# Mutating a minibinder against a Flavobacterium UBC core domain-containing protein

Our target was a UBC core domain-containing protein from Flavobacterium.

Target sequence: MNESRLIFETAILKRYFANRFLFSEVDGEEVLLVGVKSQSGKIYQIKIELSEMYPIEMPNAFIVYPKGLKNFKGKRLPEFSHQMHILENNSKGVQICHFLPGNWNPNQSLYKVILKIKVWIEAYEGHLKNGKPINDYLQC

Starting binder: QASFDSLEAFIALLRFLERRLDRFLDRFEENPAGFTAEDIERFLDDLDAFRESIAARSGVGPRAFDRFLDGPPPDD

The two are predicted to dock like this:
Amino acid sequence: MNESRLIFETAILKRYFANRFLFSEVDGEEVLLVGVKSQSGKIYQIKIELSEMYPIEMPNAFIVYPKGLKNFKGKRLPEFSHQMHILENNSKGVQICHFLPGNWNPNQSLYKVILKIKVWIEAYEGHLKNGKPINDYLQC
Amino acid sequence: QASFDSLEAFIALLRFLERRLDRFLDRFEENPAGFTAEDIERFLDDLDAFRESIAARSGVGPRAFDRFLDGPPPDD
């Protein structure tokens, strides 16, 4: 990410998340860490992987806390599911399908990515209540 | 459960915010050197006013709306 873009991204994140975000390096990768709270008050931590090609390349986004997220039956979330909008589930966390790759463009912001993940979180908590797949909540 | 009605409002808000963000970023990426810190802050002030306008029209309570858009409050 170039310096001018980083200044903009930092300004918007400071406005809306104050001190609840951190640009860092995790396992040799540049990342954005963000703490968020769902409508029910539950705390989640989001990790967004930032390649050198960001914003040209779409970032990968993970839920890294809580660990070991379960479905409504108490089973571990799948390693991949179109219905649950999950691209991976492994030691890196639960990777969320926040954007269709073919629709990505460099004019997206990290704030927008975070908002899409917060939508996933709300749909996930809805799934825990009634067993509907996350995709049922995200029909726009 | 508030999740269905609230979630639809949050998705609609996201779509409106996306248009504003995309428009600003298009201008920013064309000429980043033409933007000062004041230009960015002015955009963020306008975005705040727009979020408040949407909240007034959305029918979702202001706390639910703010919580969705922002992170957890500092002392909560």

The structures and binding effects we will discuss all came from computation, not from measurement.

## Trial 1: p.Leu17Arg

We began in the binder's first helix, where Leu17 only grazed target Leu115. The bottom line was poorer predicted binding. No reliable pose emerged, so we can only infer that a charge suited this greasy spot badly.

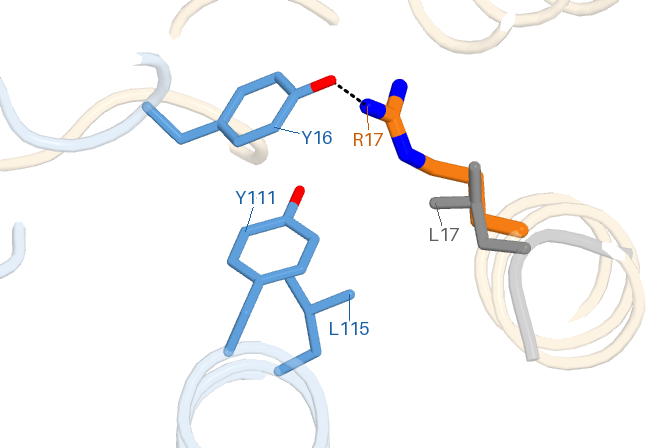
Here is p.Leu17Arg near target Tyr16, Tyr111 and Leu115, with the old side chain gray, the new one orange and target residues blue. Throughout, dashed lines are the polar contacts of just the one model drawn; a bond that most other predictions lack is treated as absent in the text.

## Trial 2: p.Gly71Arg

Gly71, in the binder's tail, made a backbone-to-backbone hydrogen bond with target Tyr16. In simulations, the variant was predicted to bind about as favorably as the best design so far, and was not kept. Arginine hardly reached Tyr16, but binder Asp70 gained salt bridges to target Arg20 and Lys118, perhaps compensating.

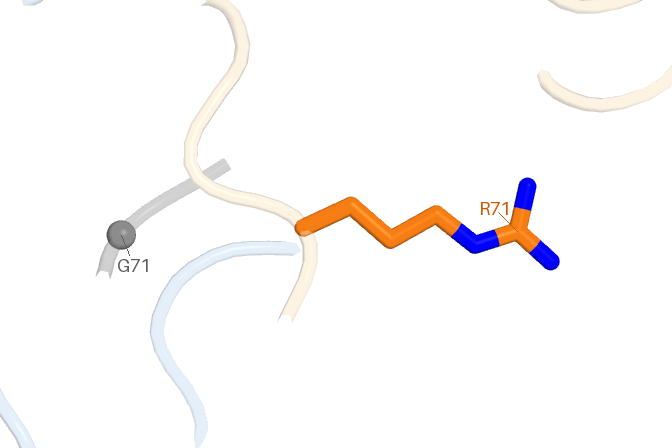
This is p.Gly71Arg, with the old binder laid onto the new pose and no target residue close enough to draw.

## Trial 3: p.Glu8Gln + p.Asp26Ala

In the binder's first helix, Glu8 had no steady partner, while Asp26 hydrogen-bonded to target Asn107. The predicted effect on binding was a large improvement, and we carried both mutations forward. Gln8 hydrogen-bonded to the backbone of target Tyr137, while Ala26 merely brushed Asn107. An amide can donate a hydrogen bond where a carboxylate cannot, which may have helped, but neither mutation was tested alone.

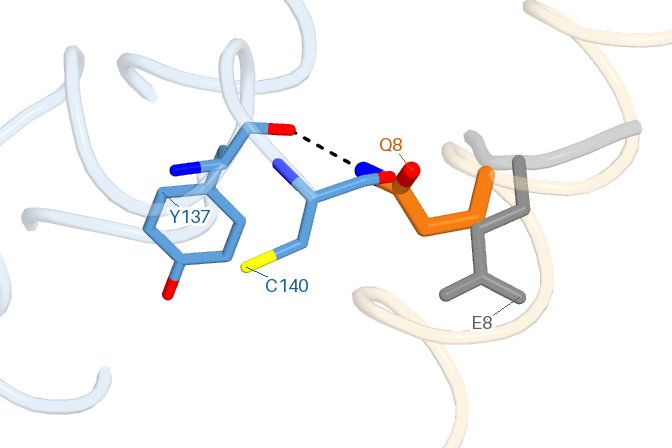
Here is p.Glu8Gln beside target Tyr137 and Cys140.

## Trial 4: p.Leu17Met + p.Leu69Ile

Binder Leu17 lightly touched target Tyr111 and Leu115, and Leu69, in the third helix, packed against that same Leu115. The upshot was weaker predicted binding. Met17 only skimmed Tyr111, and Ile69 had no steady contact. Leucine's shape may have fitted better at either position.

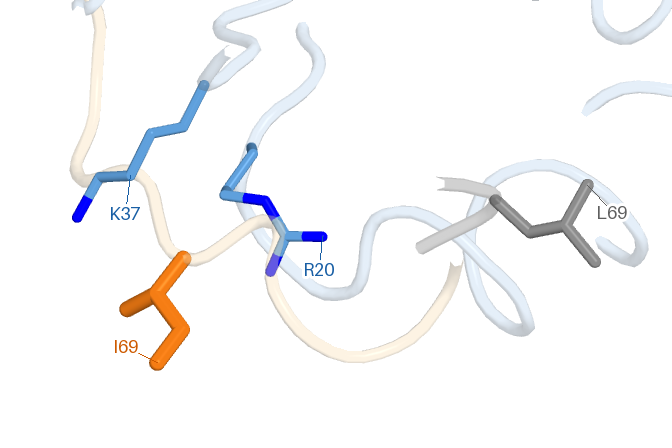
This is p.Leu69Ile with target Arg20 and Lys37, the old binder overlaid on the new pose.

## Trial 5: p.Ile40Tyr + p.Asp70Lys

Ile40, in the binder's second helix, rested on target Phe8; Asp70, in the tail, grazed target Tyr16, Phe17 and Lys118. The variant was predicted to bind far less favorably than the best design so far. With no trustworthy pose, we could not separate possible crowding by tyrosine from repulsion between lysines.

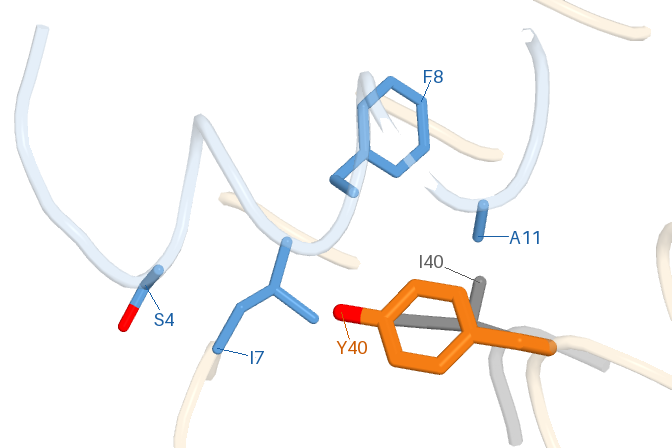
Here is p.Ile40Tyr among target Ser4, Ile7, Phe8 and Ala11.

## Trial 6: p.Asp48Phe

Asp48, in the binder's second helix, formed a salt bridge with target Arg15, and both hydrogen-bonded to and packed against target Tyr16. The computed effect was a reduction in binding. Phenylalanine kept only the packing, which apparently could not replace the polar bonds.

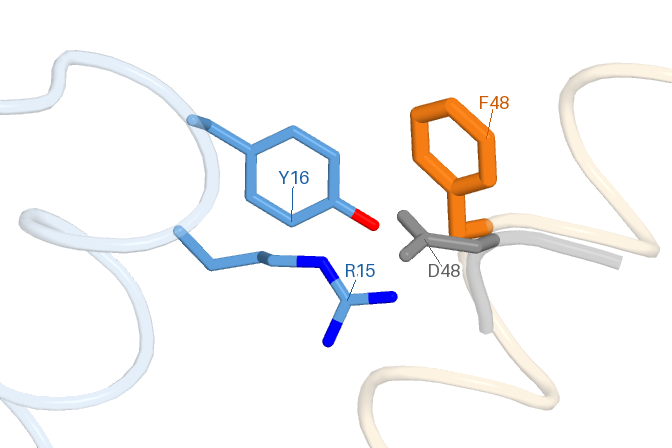
This is p.Asp48Phe facing target Arg15 and Tyr16.

## Trial 7: p.Leu47Trp

Next door, binder Leu47 also leaned on target Tyr16. The bottom line was much poorer predicted binding. Tryptophan reached both Tyr16 and target Tyr111, but binder Leu44 lost target Ala11, and binder Phe28 lost target Arg5. The bulky ring probably disturbed the wider fit.

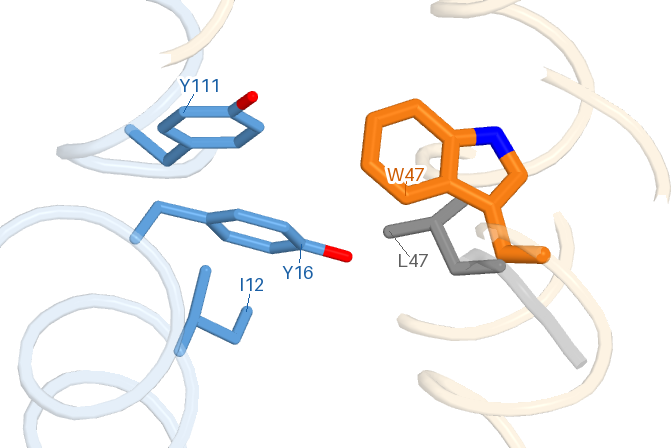
Here is p.Leu47Trp with target Ile12, Tyr16 and Tyr111.

## Trial 8: p.Phe68Leu

Phe68, in the binder's third helix, packed against target Lys118, Val119 and Glu122, and its backbone hydrogen-bonded to Lys118. In simulations, the variant was predicted to bind less favorably than the best design so far. Leucine retained only Glu122, suggesting that this surface needed a broader side chain.

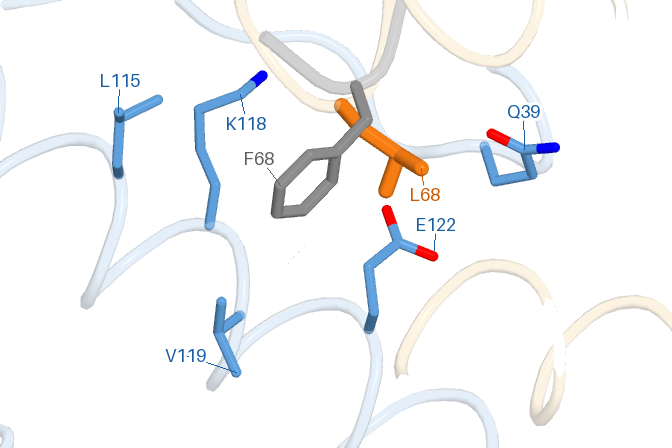
This is p.Phe68Leu amid target Gln39, Leu115, Lys118, Val119 and Glu122.

## Trial 9: p.Phe68Tyr

Again we started from binder Phe68, lying across target Lys118, Val119 and Glu122. The predicted effect on binding was roughly neutral, so phenylalanine stayed. Tyrosine lost Val119 but still packed against Lys118 and Glu122, and hydrogen-bonded to target Gln39. Either aromatic ring seemed to serve.

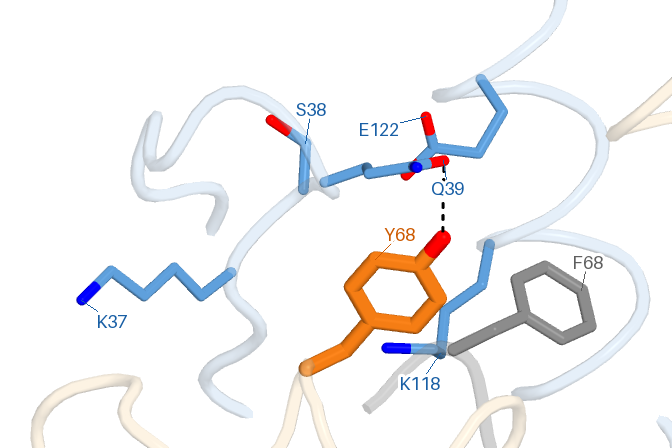
Here is p.Phe68Tyr, the old binder overlaid on the new pose, with target Lys37, Ser38, Gln39, Lys118 and Glu122.

## Trial 10: p.Phe4Leu + p.Glu41Phe

Phe4, early in the binder's first helix, sat against target Tyr137; Glu41, in the second, formed a salt bridge with target Arg15. The net result was poorer predicted binding. Leu4 still met Tyr137, while Phe41 scarcely touched Arg15. The lost charge pair was a plausible cause, though the smaller residue at position 4 may have contributed.

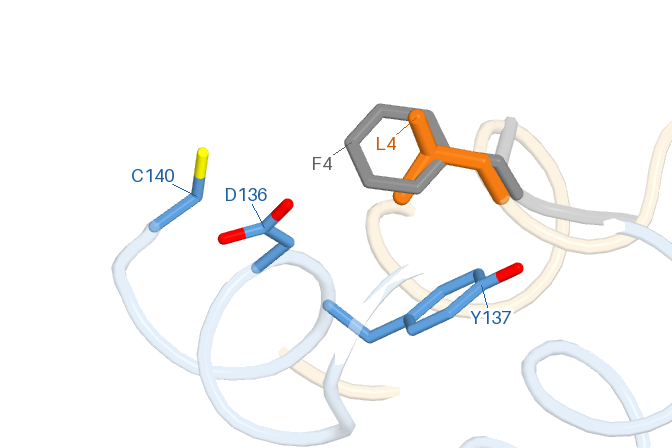
This is p.Phe4Leu near target Asp136, Tyr137 and Cys140.

## Trial 11: p.Phe24Arg + p.Arg51Tyr

Phe24, in the binder's first helix, packed against target Phe8. Arg51, in the second, lay on target Tyr16 and hydrogen-bonded to target Tyr111. The variant was modelled as binding far less favorably than the best design so far. It had no dependable pose; placing a charge against Phe8, losing Arg51, or both could have been responsible.

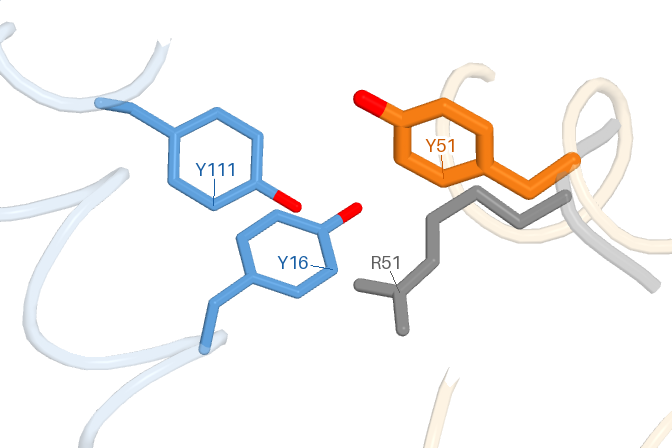
Here is p.Arg51Tyr beside target Tyr16 and Tyr111.

## Trial 12: p.Asp70Ile + p.Pro72Gln

In the binder's tail, Asp70 brushed target Tyr16, Phe17 and Lys118, while Pro72 packed against target Arg20, Val36 and Lys37. The computed effect on binding was about neutral, and we kept neither mutation. Ile70 settled on Tyr16, and Gln72 retained only Lys37. The tail seemed able to trade one contact for another.

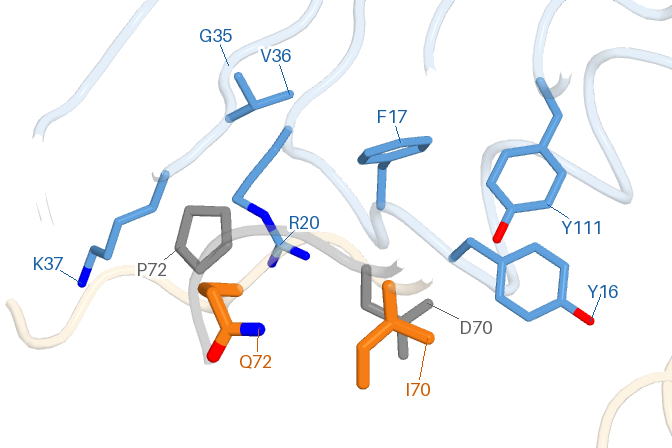
These are p.Asp70Ile and p.Pro72Gln with target Tyr16, Phe17, Arg20, Gly35, Val36, Lys37 and Tyr111.

## Trial 13: p.Leu14Met + p.Arg51Ala

Leu14, in the binder's first helix, packed against target Leu115, and binder Arg51 engaged target Tyr16 and Tyr111. The bottom line was far weaker predicted binding. No credible pose was found. Both variants lacking Arg51 had now fared badly, hinting that it mattered, but each carried another mutation.

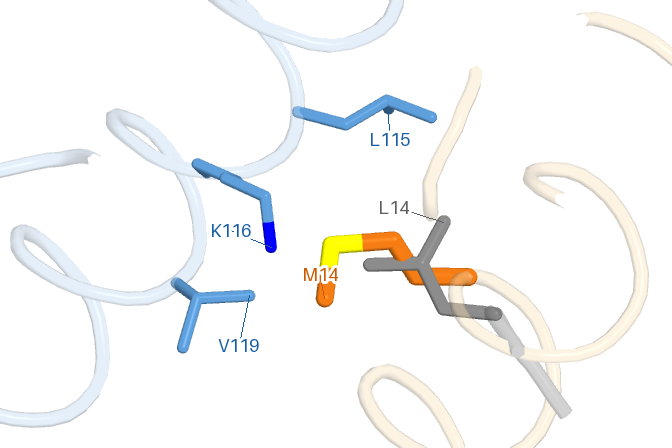
This is p.Leu14Met near target Leu115, Lys116 and Val119.

## Trial 14: p.Leu17Asp

We returned to binder Leu17 and its light touch on target Tyr111 and Leu115. In simulations, the variant was predicted to bind less favorably than the best design so far. Aspartate found no steady partner. Both charges had now been disfavored here, so leucine may have supported the hydrophobic packing despite its sparse contacts.

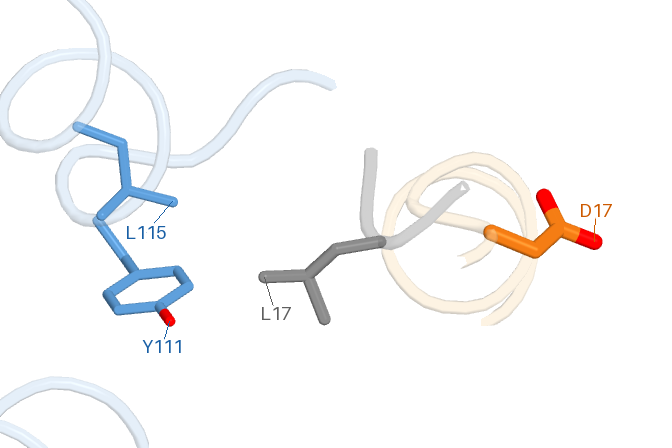
Here is p.Leu17Asp near target Tyr111 and Leu115.

## Trial 15: p.Phe28Tyr

Phe28, late in the binder's first helix, packed against target Ser4, Arg5 and Phe8. The predicted effect on binding was a large improvement, and we carried the mutation forward. Tyrosine lost Arg5 but kept the other packing and hydrogen-bonded to the backbone of Ser4. Binder Leu21 also gained target Ile12. The hydroxyl likely anchored a ring that already fitted.

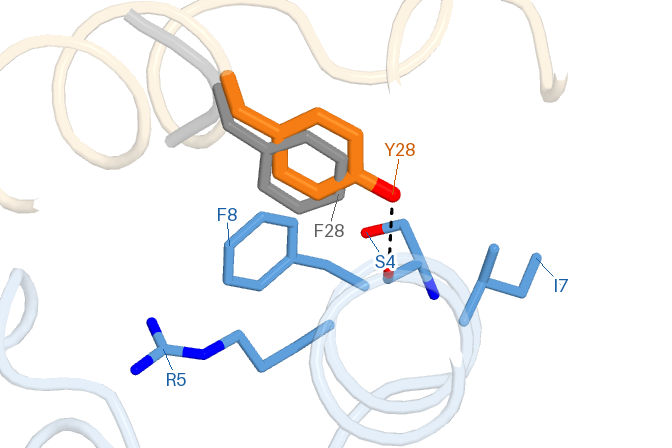
This is p.Phe28Tyr with target Ser4, Arg5, Ile7 and Phe8.

## Trial 16: p.Phe68Leu

With Tyr28 in place, binder Phe68 covered target Leu115, Lys118 and Val119, its backbone hydrogen-bonded to Lys118. The upshot was much poorer predicted binding. Leucine kept that bond but packed against target Gln39 and Glu122 instead, and binder Ile11 lost target Val119. Once more, the ring appeared important.

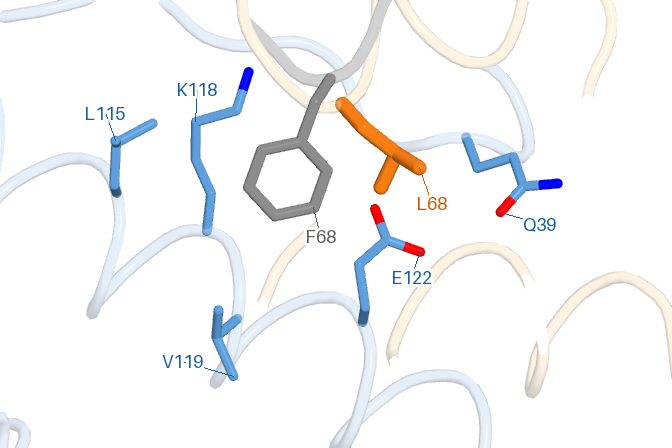
Here is p.Phe68Leu in this background, with target Gln39, Leu115, Lys118, Val119 and Glu122.

## Trial 17: p.Leu44Ala

Leu44, in the binder's second helix, nestled against target Ala11, Ile12 and Arg15, with a backbone hydrogen bond to Arg15. The variant was expected, from the simulations, to bind far less favorably than the best design so far. Alanine only grazed Arg15 and target Tyr16, probably leaving a hydrophobic gap.

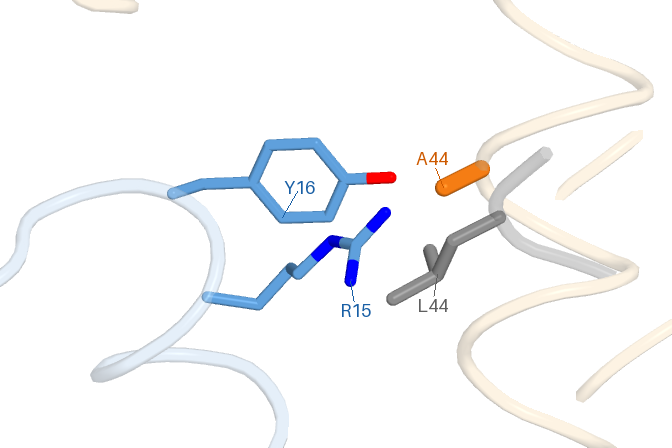
This is p.Leu44Ala near target Arg15 and Tyr16, the old binder overlaid on the new pose.

## What this target wanted

The best design overall carried p.Glu8Gln + p.Asp26Ala + p.Phe28Tyr. It was predicted to bind far better than the start, with a confidently modelled interface.

Final binder: QASFDSLQAFIALLRFLERRLDRFLARYEENPAGFTAEDIERFLDDLDAFRESIAARSGVGPRAFDRFLDGPPPDD

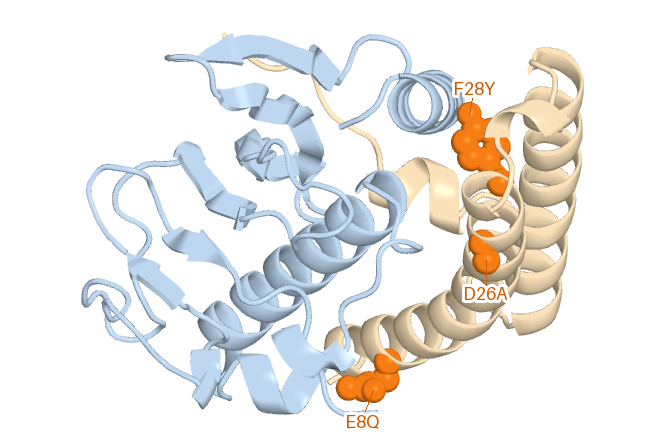
Here is the whole final complex, target pale blue and binder pale orange, with mutated side chains as orange spheres.

The predictions favored hydrophobic cover for the target's helices. Binder Phe24, Tyr28 and Ile40 gathered around target Phe8, while binder Leu44 and Leu47 met target Ile12 and Tyr16, respectively. Binder Leu14 and Leu69 covered target Leu115, and position 68 preferred an aromatic ring against target Lys118.

Around that packing, the predictions favored well-matched polar partners. Binder Glu41, Asp45 and Asp48 paired with target Arg15, and binder Tyr28 hydrogen-bonded to the target's backbone at Ser4. Gln8 and Ala26 were supported only as a pair, with binder Gln8 finally reaching the backbone of target Gln139. Binder Arg51 looked worth keeping, while the tail appeared more tolerant.

As for what to avoid, the predictions argued against a charge at binder position 17, smaller side chains at 44 or 68, tryptophan at 47, and swapping the acids facing target Arg15 for hydrophobic rings.